Antibody substitutions against an Enterococcus faecalis protein

The target was a prealbumin-like fold domain-containing protein from Enterococcus faecalis.

Target sequence: LTTNFADKIGYYTIENVALHGNLKLIKQDGYSKQRLAGAQFRWRDTVNGNTGVVTANANGEATLYNFSVNRIYEITEIKAPNGYILDRTVHKILLPANYAGKTYTFTKNNQAQKG

Starting antibody Fv (H: heavy, L: light, target residues unprefixed, each chain numbered sequentially): VH: QVQLQESGPGLVKPSETLSLTCTVSGGSISDDDFTVGWIRQPPGKGLEWIGSINDEGKTLYNPSLKSRVTISVDTSKNQFSLKMNSMTAADTAVYYCARIPFVPFFFIITYHEDPTDYWGQGTLVTVSS VL: QSALTQPPSVSGAPGQRVAISCTGSSANIVFFFDVHWYQQLPRTAPKLLIYGEHKRPSGVPDRFSGSQSGTSASLVITGLQPEDEADYFCQSDDFMQRILVFGTGTKVTVL

Predicted structure:
Amino acid sequence: LTTNFADKIGYYTIENVALHGNLKLIKQDGYSKQRLAGAQFRWRDTVNGNTGVVTANANGEATLYNFSVNRIYEITEIKAPNGYILDRTVHKILLPANYAGKTYTFTKNNQAQKG
Amino acid sequence: QVQLQESGPGLVKPSETLSLTCTVSGGSISDDDFTVGWIRQPPGKGLEWIGSINDEGKTLYNPSLKSRVTISVDTSKNQFSLKMNSMTAADTAVYYCARIPFVPFFFIITYHEDPTDYWGQGTLVTVSS
Amino acid sequence: QSALTQPPSVSGAPGQRVAISCTGSSANIVFFFDVHWYQQLPRTAPKLLIYGEHKRPSGVPDRFSGSQSGTSASLVITGLQPEDEADYFCQSDDFMQRILVFGTGTKVTVL
């Protein structure tokens, strides 16, 4: 296959062996933007079905390592930060090939519980 | 309830520029993940996505139209805009602004558990001399 | 170029089952992305009917169902009713080129 890199995010690759990137999740309050620890996320590789769980640290950050480029992963929150509503949205994420060896940062907001 | 309303001229001369505005009411563009798409439908034909813009002003465009389309946002007026240069008779269509989920900004598509789409009523734009 | 092809029309009598196919011209669009469906009643804007291949938004009757397999997707209407007479469009994304694609559209006629 022949691809034109000038107009594309990513490209078709014949082998997946060498190309991996990372995903960094940032968790914060939707209004104040304060970083939120303790949320847990499940990732799922949509090709082989492998899963894992990561937890946001004290700075509201969780890093998923070694995601294959040009492969769709599902990310869901499975535990909200204390005092926050669980956000059941599903994120489908595809890292393009030019993210091999790089980290993509994704910010996720939560809505506080209360009245 | 969020409502979208298109406004702009209904008649455009060939080679001129179309300028449309989408006004959001019942909600704020600055709210989380507000994304607007512009979609057109020639009379009696199907839907064609023109492009989308989010509340931060980031855009995606249909490649077949990209060279002559500009989409922008003005959050202080709660408005989105479409400009399309070099109009021809083939561009005659109903133009919709819509909040459509499932736009792949930054390599991510987000699926809310019970998504809601919002569409304007559409405005017919006729290209005629 | 990515395209989603639908039959131009289907018809059925009230109470019958109709199915609308949606077939991608690019493997990337069909293998990697969910197909969504929109209903467009006469002289109205489209409305989301099915998302994430088979999920129904609140308010959509369960006689509408979607499925997706390999290179194609299907919308099925069971118990066809006169108010189902409309145009139906599938929609998906070419995630690699970051474009949004609508299907060619299918007119459903209730006999």
């Amino acid at each position: 296959l022949t691809t034109n890199f000038a107009d594309k995010i990513g490209y078709y690759t014949i082998e997946n062996v060498a190309l991996h990137g990372n995903l960094k999740l940032i968790k914060q309050d939707g209004y104040s933007k304060q970083r939120l620890a303790g949320a847990q996320f499940r990732w799922r590789d949509t090709v082989n079905g492998n899963t894992g769980v990561v937890t946001a640290n004290a700075n509201g950050e969780a890093t998923l390592y070694n995601f294959s480029v040009n492969r769709i992963y599902e990310i869901t929150e499975i535990k909200a930060p204390n005092g926050y509503i669980l956000d059941r949205t599903v994120h489908k994420i595809l890292l393009p090939a030019n993210y091999a060896g790089k980290t993509y940062t994704f910010t996720k907001n939560n809505q506080a519980q209360k009245g | 309830q969020v409502q979208l309303q298109e406004s702009g001229p209904g008649l455009v001369k060939p080679s001129e520029t179309l300028s449309l505005t989408c006004t959001v009411s019942g909600g704020s563009i600055s709210d989380d993940d507000f994304t607007v798409g512009w979609i057109r439908q020639p009379p009696g034909k199907g839907l064609e996505w023109i492009g989308s813009i989010n509340d931060e002003g980031k855009t995606l465009y249909n490649p077949s139209l990209k060279s002559r389309v500009t989409i922008s946002v003005d959050t202080s007026k709660n408005q989105f805009s479409l400009k399309m240069n070099s109009m021809t008779a083939a561009d005659t269509a109903v133009y919709y602004c819509a909040r459509i989920p499932f736009v792949p900004f930054f390599f991510i598509i987000t699926y809310h558990e019970d998504p809601t789409d919002y569409w304007g009523q559409g405005t017919l734009v006729t290209v005629s001399s | 170029q990515s395209a989603l092809t639908q039959p131009p029309s289907v018809s059925g009598a009230p109470g019958q089952r109709v199915a609308i196919s949606c077939t991608g011209s690019s493997a990337n669009i069909v293998f990697f992305f969910d197909v969504h469906w929109y209903q467009q009643l006469p002289r109205t804007a489209p409305k989301l009917l099915i998302y994430g291949e088979h999920k129904r938004p609140s308010g959509v009757p369960d006689r509408f169902s979607g499925s997706q397999s390999g290179t194609s997707a299907s919308l099925v209407i069971t118990g066809l009713q006169p108010e189902d007479e409309a145009d139906y469009f599938c929609q998906s994304d070419d995630f690699m080129q970051r474009i949004l694609v609508f299907g060619t559209g299918t007119k459903v006629t209730v006999l």

Each effect reported here rests on an assessment of a predicted interface, so structures and outcomes alike were computed, not measured.

Mutant 1. The starting design served as the baseline, the best design so far. H:Phe107Lys and H:Tyr111Leu changed two CDR-H3 residues. The phenylalanine had touched Pro96, Tyr99 and Tyr104, and the tyrosine Val90 and Lys92; their backbones hydrogen-bonded to Leu94 and Val90, respectively. The mutant came out far behind in the prediction. No reliable pose emerged, perhaps because both rings' packing was gone.

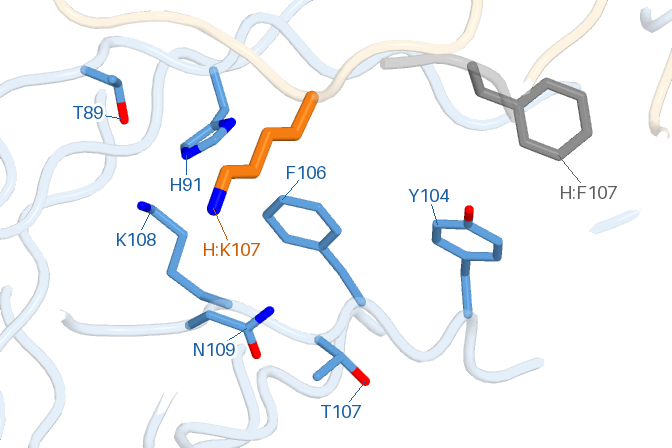
H:Phe107Lys laid onto the earlier pose, old side chain gray and new orange, with target residues including Tyr104 and Phe106 in blue. Here and below, any dashes link polar atoms that lie close in one sampled model; the text follows the consensus of the predictions, so the two can differ.

Mutant 2. L:Phe33Trp and L:Phe95Trp enlarged rings in CDR-L1 and CDR-L3 that had rested on Ile72 and Leu94, respectively. This pair underperformed in silico. Its placement was uncertain, and either tryptophan may have been too bulky.

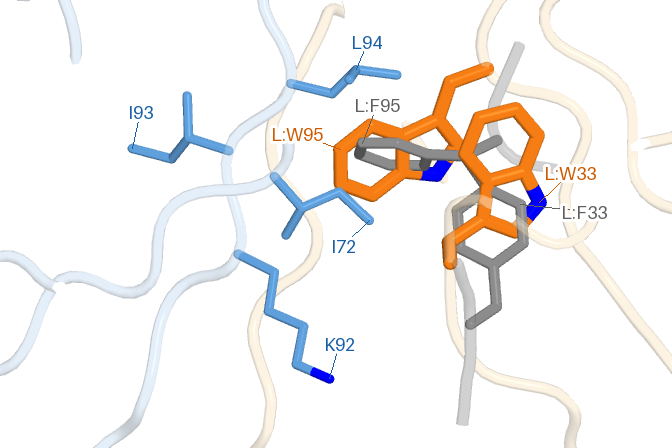
L:Phe33Trp and L:Phe95Trp with Ile72, Lys92, Ile93 and Leu94.

Mutant 3. H:Phe107Tyr added a hydroxyl to the ring beside Pro96, while H:Ile109Phe enlarged a residue whose backbone paired with Lys92. The design came out behind in the prediction. With no dependable structure, the cost could not be assigned to either substitution.

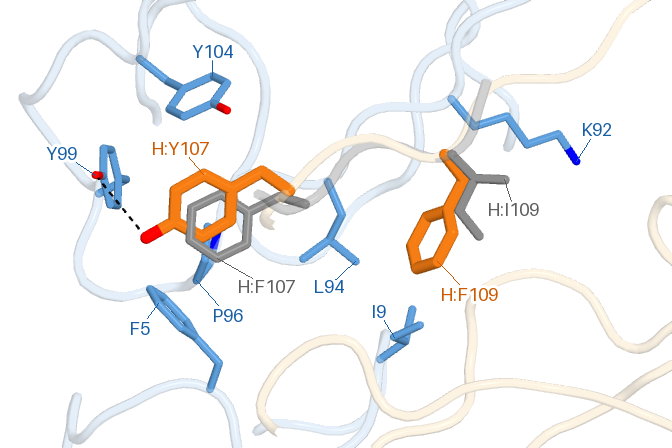
H:Phe107Tyr and H:Ile109Phe with Lys92, Leu94, Pro96 and Tyr104.

Mutant 4. H:Ile108Tyr replaced a side chain nestled against the target's Ile93, Tyr104 and Phe106, and L:Phe32Leu replaced a ring on Ile72. Together they underperformed in silico. The complex was poorly defined; tyrosine may have crowded the hydrophobic patch, or leucine covered Ile72 less well.

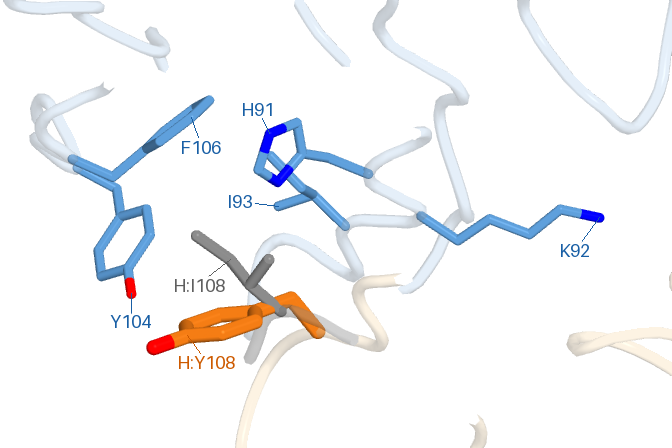
H:Ile108Tyr with the target's Ile93, Tyr104 and Phe106.

Mutant 5. Now a single substitution: H:Tyr111Val removed the ring lying on Val90 and Lys92. It came out behind the baseline in the prediction. No convincing pose remained. Valine suits strand-like backbones, so the likelier problem was its short reach.

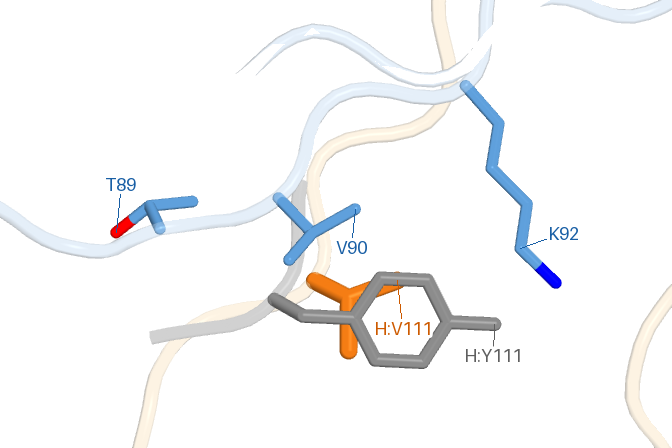
H:Tyr111Val with Thr89, Val90 and Lys92.

Mutant 6. H:Ile109Asp put a charge on a residue whose only contact had been its backbone bond with Lys92. In silico, the mutant underperformed. It yielded no trustworthy pose. Aspartate favors extended strands less than isoleucine does, which may have disturbed the pairing.

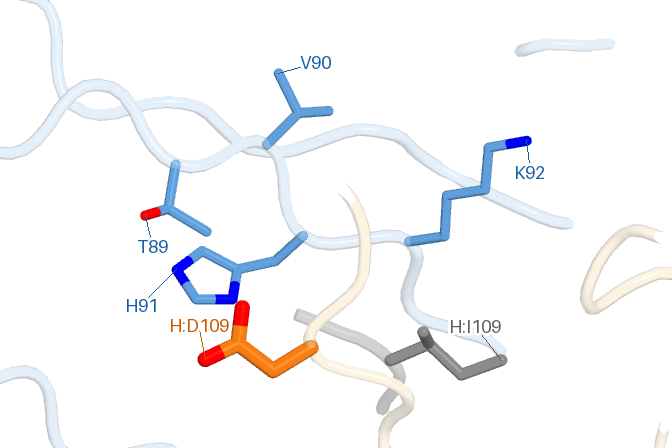
H:Ile109Asp with Thr89, Val90, His91 and Lys92.

Mutant 7. H:Tyr111His placed a smaller, more polar ring where tyrosine had covered Val90 and Lys92. The prediction put it behind the baseline. The pose was unresolved, suggesting that a ring alone was not enough.

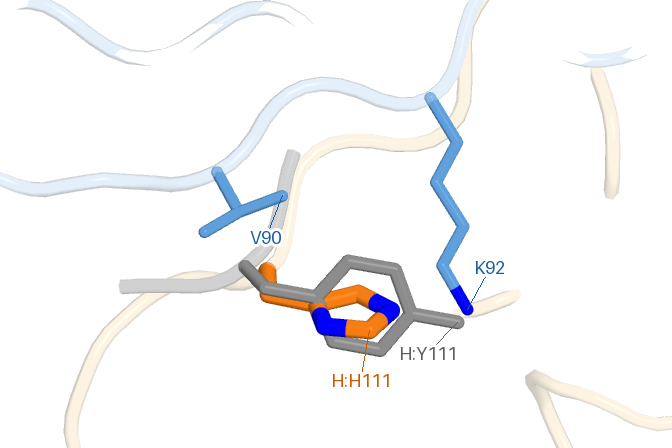
H:Tyr111His with Val90 and Lys92.

Mutant 8. H:Tyr111Glu exchanged the same tyrosine, which touched Lys92, for an acid. This mutant underperformed in silico. No credible pose supported a salt bridge, and a possible charge attraction apparently could not replace the broad ring.

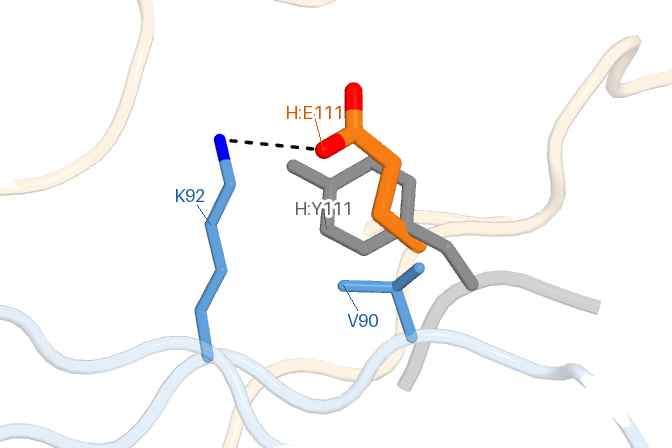
H:Tyr111Glu with Val90 and Lys92.

Mutant 9. L:Phe95Ile swapped the CDR-L3 ring on Leu94 for a compact, branched side chain. It came out far ahead in the prediction and became the baseline. Isoleucine still touched Leu94, but the antibody shifted. H:Asp33 gained a salt bridge to Lys108, and H:Glu113 gained both a salt bridge and a backbone hydrogen bond to Arg88, while H:Phe106 lost its backbone bond to Tyr104. The smaller residue probably let the whole interface settle differently.

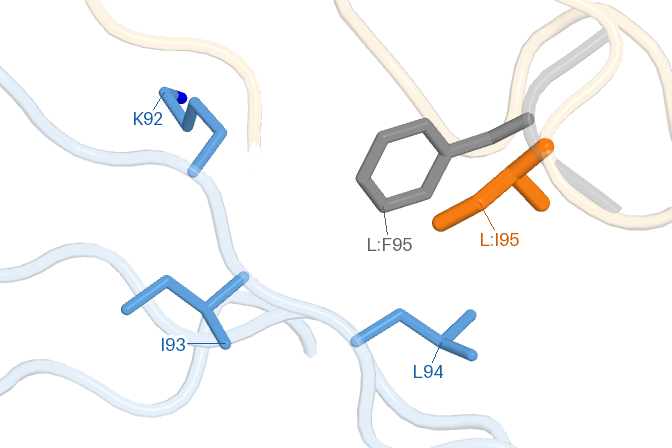
L:Phe95Ile with Lys92, Ile93 and Leu94.

Mutant 10. H:Ile108Thr made the contact with the target's Ile93, Tyr104 and Phe106 more polar, and L:Ile95Leu reshaped the side chain on Leu94. The combination underperformed the new baseline in silico. In a shifted pose, threonine kept Ile93 and hydrogen-bonded to Tyr104 but no longer packed against either aromatic ring. Leucine touched Ile72 and Leu94, and L:Phe31 also reached Leu94. Lost packing at H:108 may have outweighed these gains, though neither substitution was tested alone.

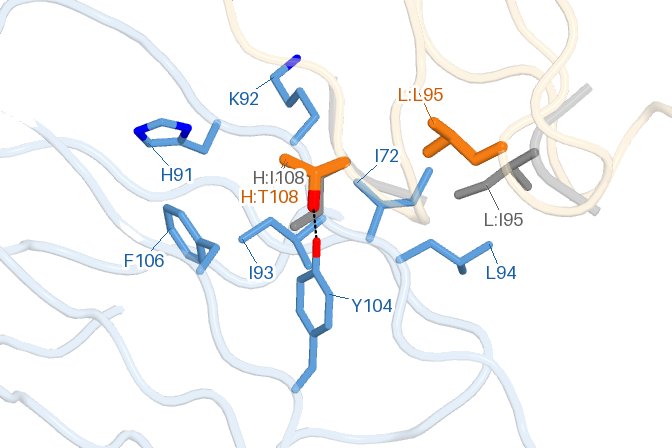
H:Ile108Thr and L:Ile95Leu with the target's Ile72, Ile93, Leu94, Tyr104 and Phe106.

Mutant 11. H:Phe107Asn replaced a ring that now lay on Leu94 and Pro96 with a small amide. The result came out far behind in the prediction. The antibody had no well-defined placement, consistent with those nonpolar residues needing a hydrophobic partner.

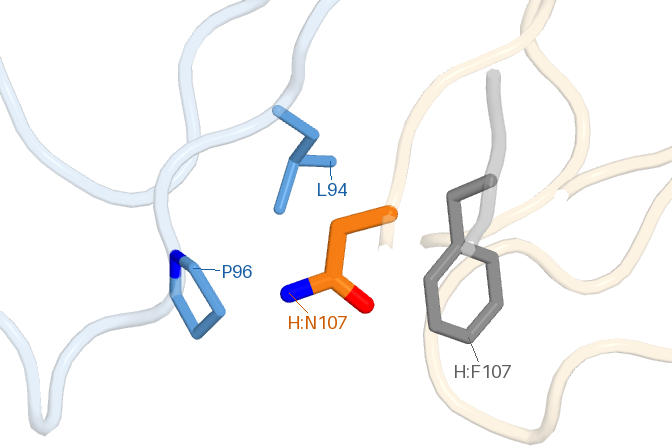
H:Phe107Asn with Leu94 and Pro96.

Mutant 12. H:Phe106Val and H:Tyr111Ser shrank two rings, the first resting on Tyr99 and Tyr104, the second on Val90. They underperformed in silico by a wide margin. No reliable complex was found. Earlier results made losing the tyrosine a likely contributor, leaving the valine's share unknown.

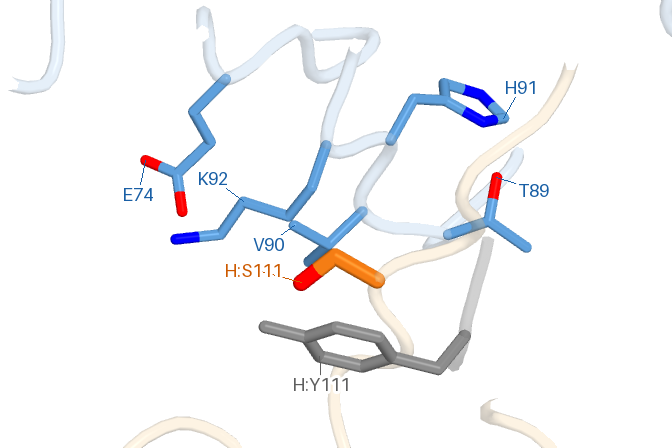
H:Tyr111Ser laid onto the earlier pose, with Glu74, Val90 and Lys92.

Mutant 13. L:Phe33Tyr added a hydroxyl to a ring touching Ile72 and Lys92, and L:Met96Leu changed a CDR-L3 residue with no consistent target contact. The pair far outperformed the baseline in silico, and both were carried forward. As the pose moved, tyrosine only grazed Ile72, leucine settled on Leu94, and L:Ile95 additionally reached Ile72 and Ile93. Fuller hydrophobic coverage by CDR-L3 was a plausible reason, but neither substitution could be credited separately.

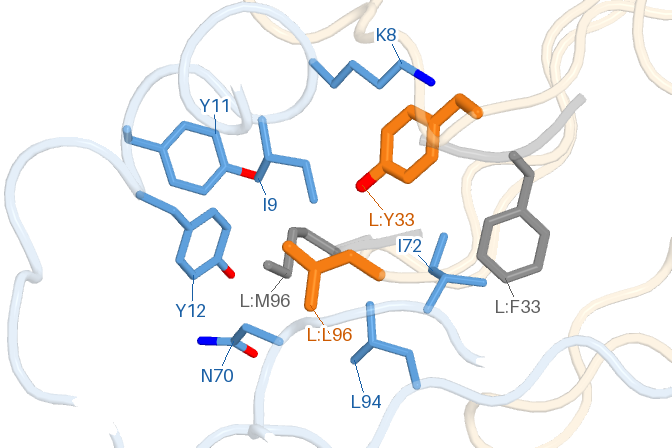
L:Phe33Tyr and L:Met96Leu, the old binder laid onto the new pose, with Asn70, Ile72 and Leu94.

Mutant 14. H:Tyr111Val returned on this baseline, where tyrosine lay on both Val90 and Lys92. The prediction placed it far behind. Again the pose was uncertain, so the altered light chain apparently did not make the ring dispensable.

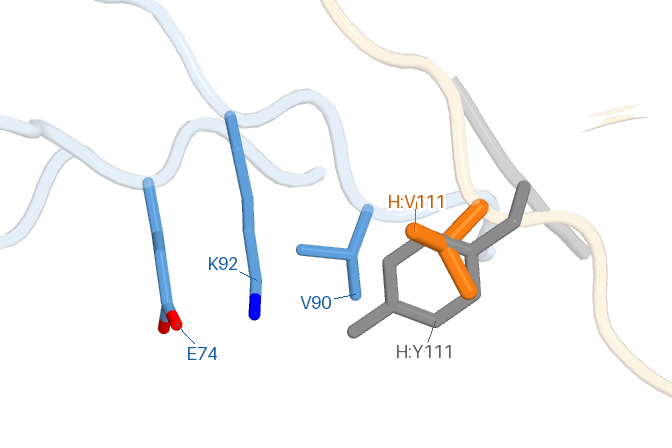
H:Tyr111Val with Glu74, Val90 and Lys92.

Mutant 15. H:Phe107Asn was also repeated, removing the ring from Leu94 and Pro96. It underperformed in silico, though less severely than before. This time a shifted pose held. Asparagine kept the backbone pairing with Leu94, added hydrogen bonds to that backbone and to Tyr104, and leaned on Tyr104. However, packing on Leu94 and Pro96 disappeared, and L:Ile95 lost Ile93. The polar bonds seemingly did not repay the lost hydrophobic contact.

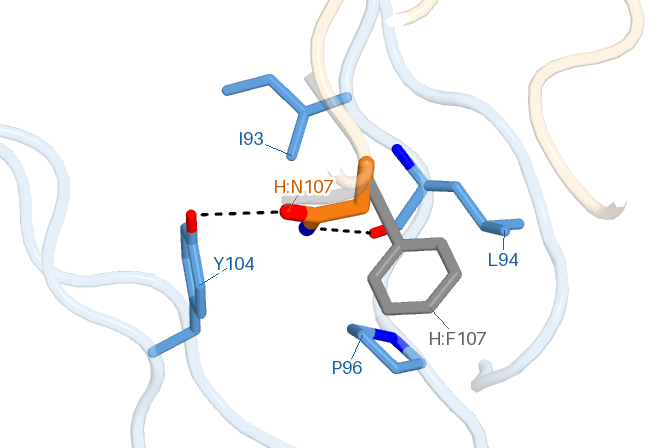
H:Phe107Asn with Ile93, Leu94, Pro96 and Tyr104.

The best design overall was mutant 13, carrying L:Phe33Tyr, L:Phe95Ile and L:Met96Leu with the heavy chain unchanged. It came out far ahead of the start in the prediction, with a confidently modelled interface.

Final sequences: VH: QVQLQESGPGLVKPSETLSLTCTVSGGSISDDDFTVGWIRQPPGKGLEWIGSINDEGKTLYNPSLKSRVTISVDTSKNQFSLKMNSMTAADTAVYYCARIPFVPFFFIITYHEDPTDYWGQGTLVTVSS VL: QSALTQPPSVSGAPGQRVAISCTGSSANIVFFYDVHWYQQLPRTAPKLLIYGEHKRPSGVPDRFSGSQSGTSASLVITGLQPEDEADYFCQSDDILQRILVFGTGTKVTVL

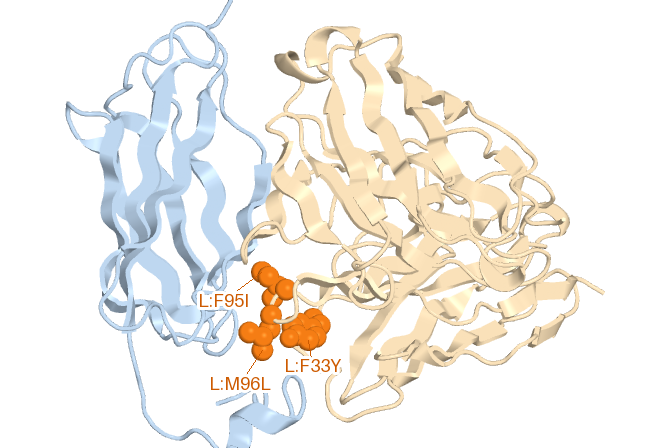
The whole final complex, target pale blue and binder pale orange, with side chains that differ from the start as orange spheres.

So what did this target want? The predictions favored an extended CDR-H3 running along its Arg88 to Leu94 segment, with backbone bonds from H:107, H:109, H:111 and H:113, and with H:Thr110 hydrogen-bonded to His91. They favored phenylalanine at H:107 over Leu94 and Pro96, a strand-friendly isoleucine at H:109, and tyrosine at H:111 over Val90 and Lys92. H:Phe106 on Tyr99 and Tyr104, and H:Ile108 on the Ile93 patch, also carried contacts, although they were only varied in pairs.

On the light chain, the predictions favored compact aliphatic residues, L:Ile95 and L:Leu96, which together covered Ile72, Ile93 and Leu94; the leucine was only tested alongside L:Tyr33. Acids met the target's basic residues in the final model: H:Asp33 at Lys108, H:Glu113 at Arg88, and L:Asp34 and L:Asp93 at Lys92. The predictions argued against smaller side chains at H:111, polar ones at H:107, aspartate at H:109, and paired tryptophans at L:33 and L:95.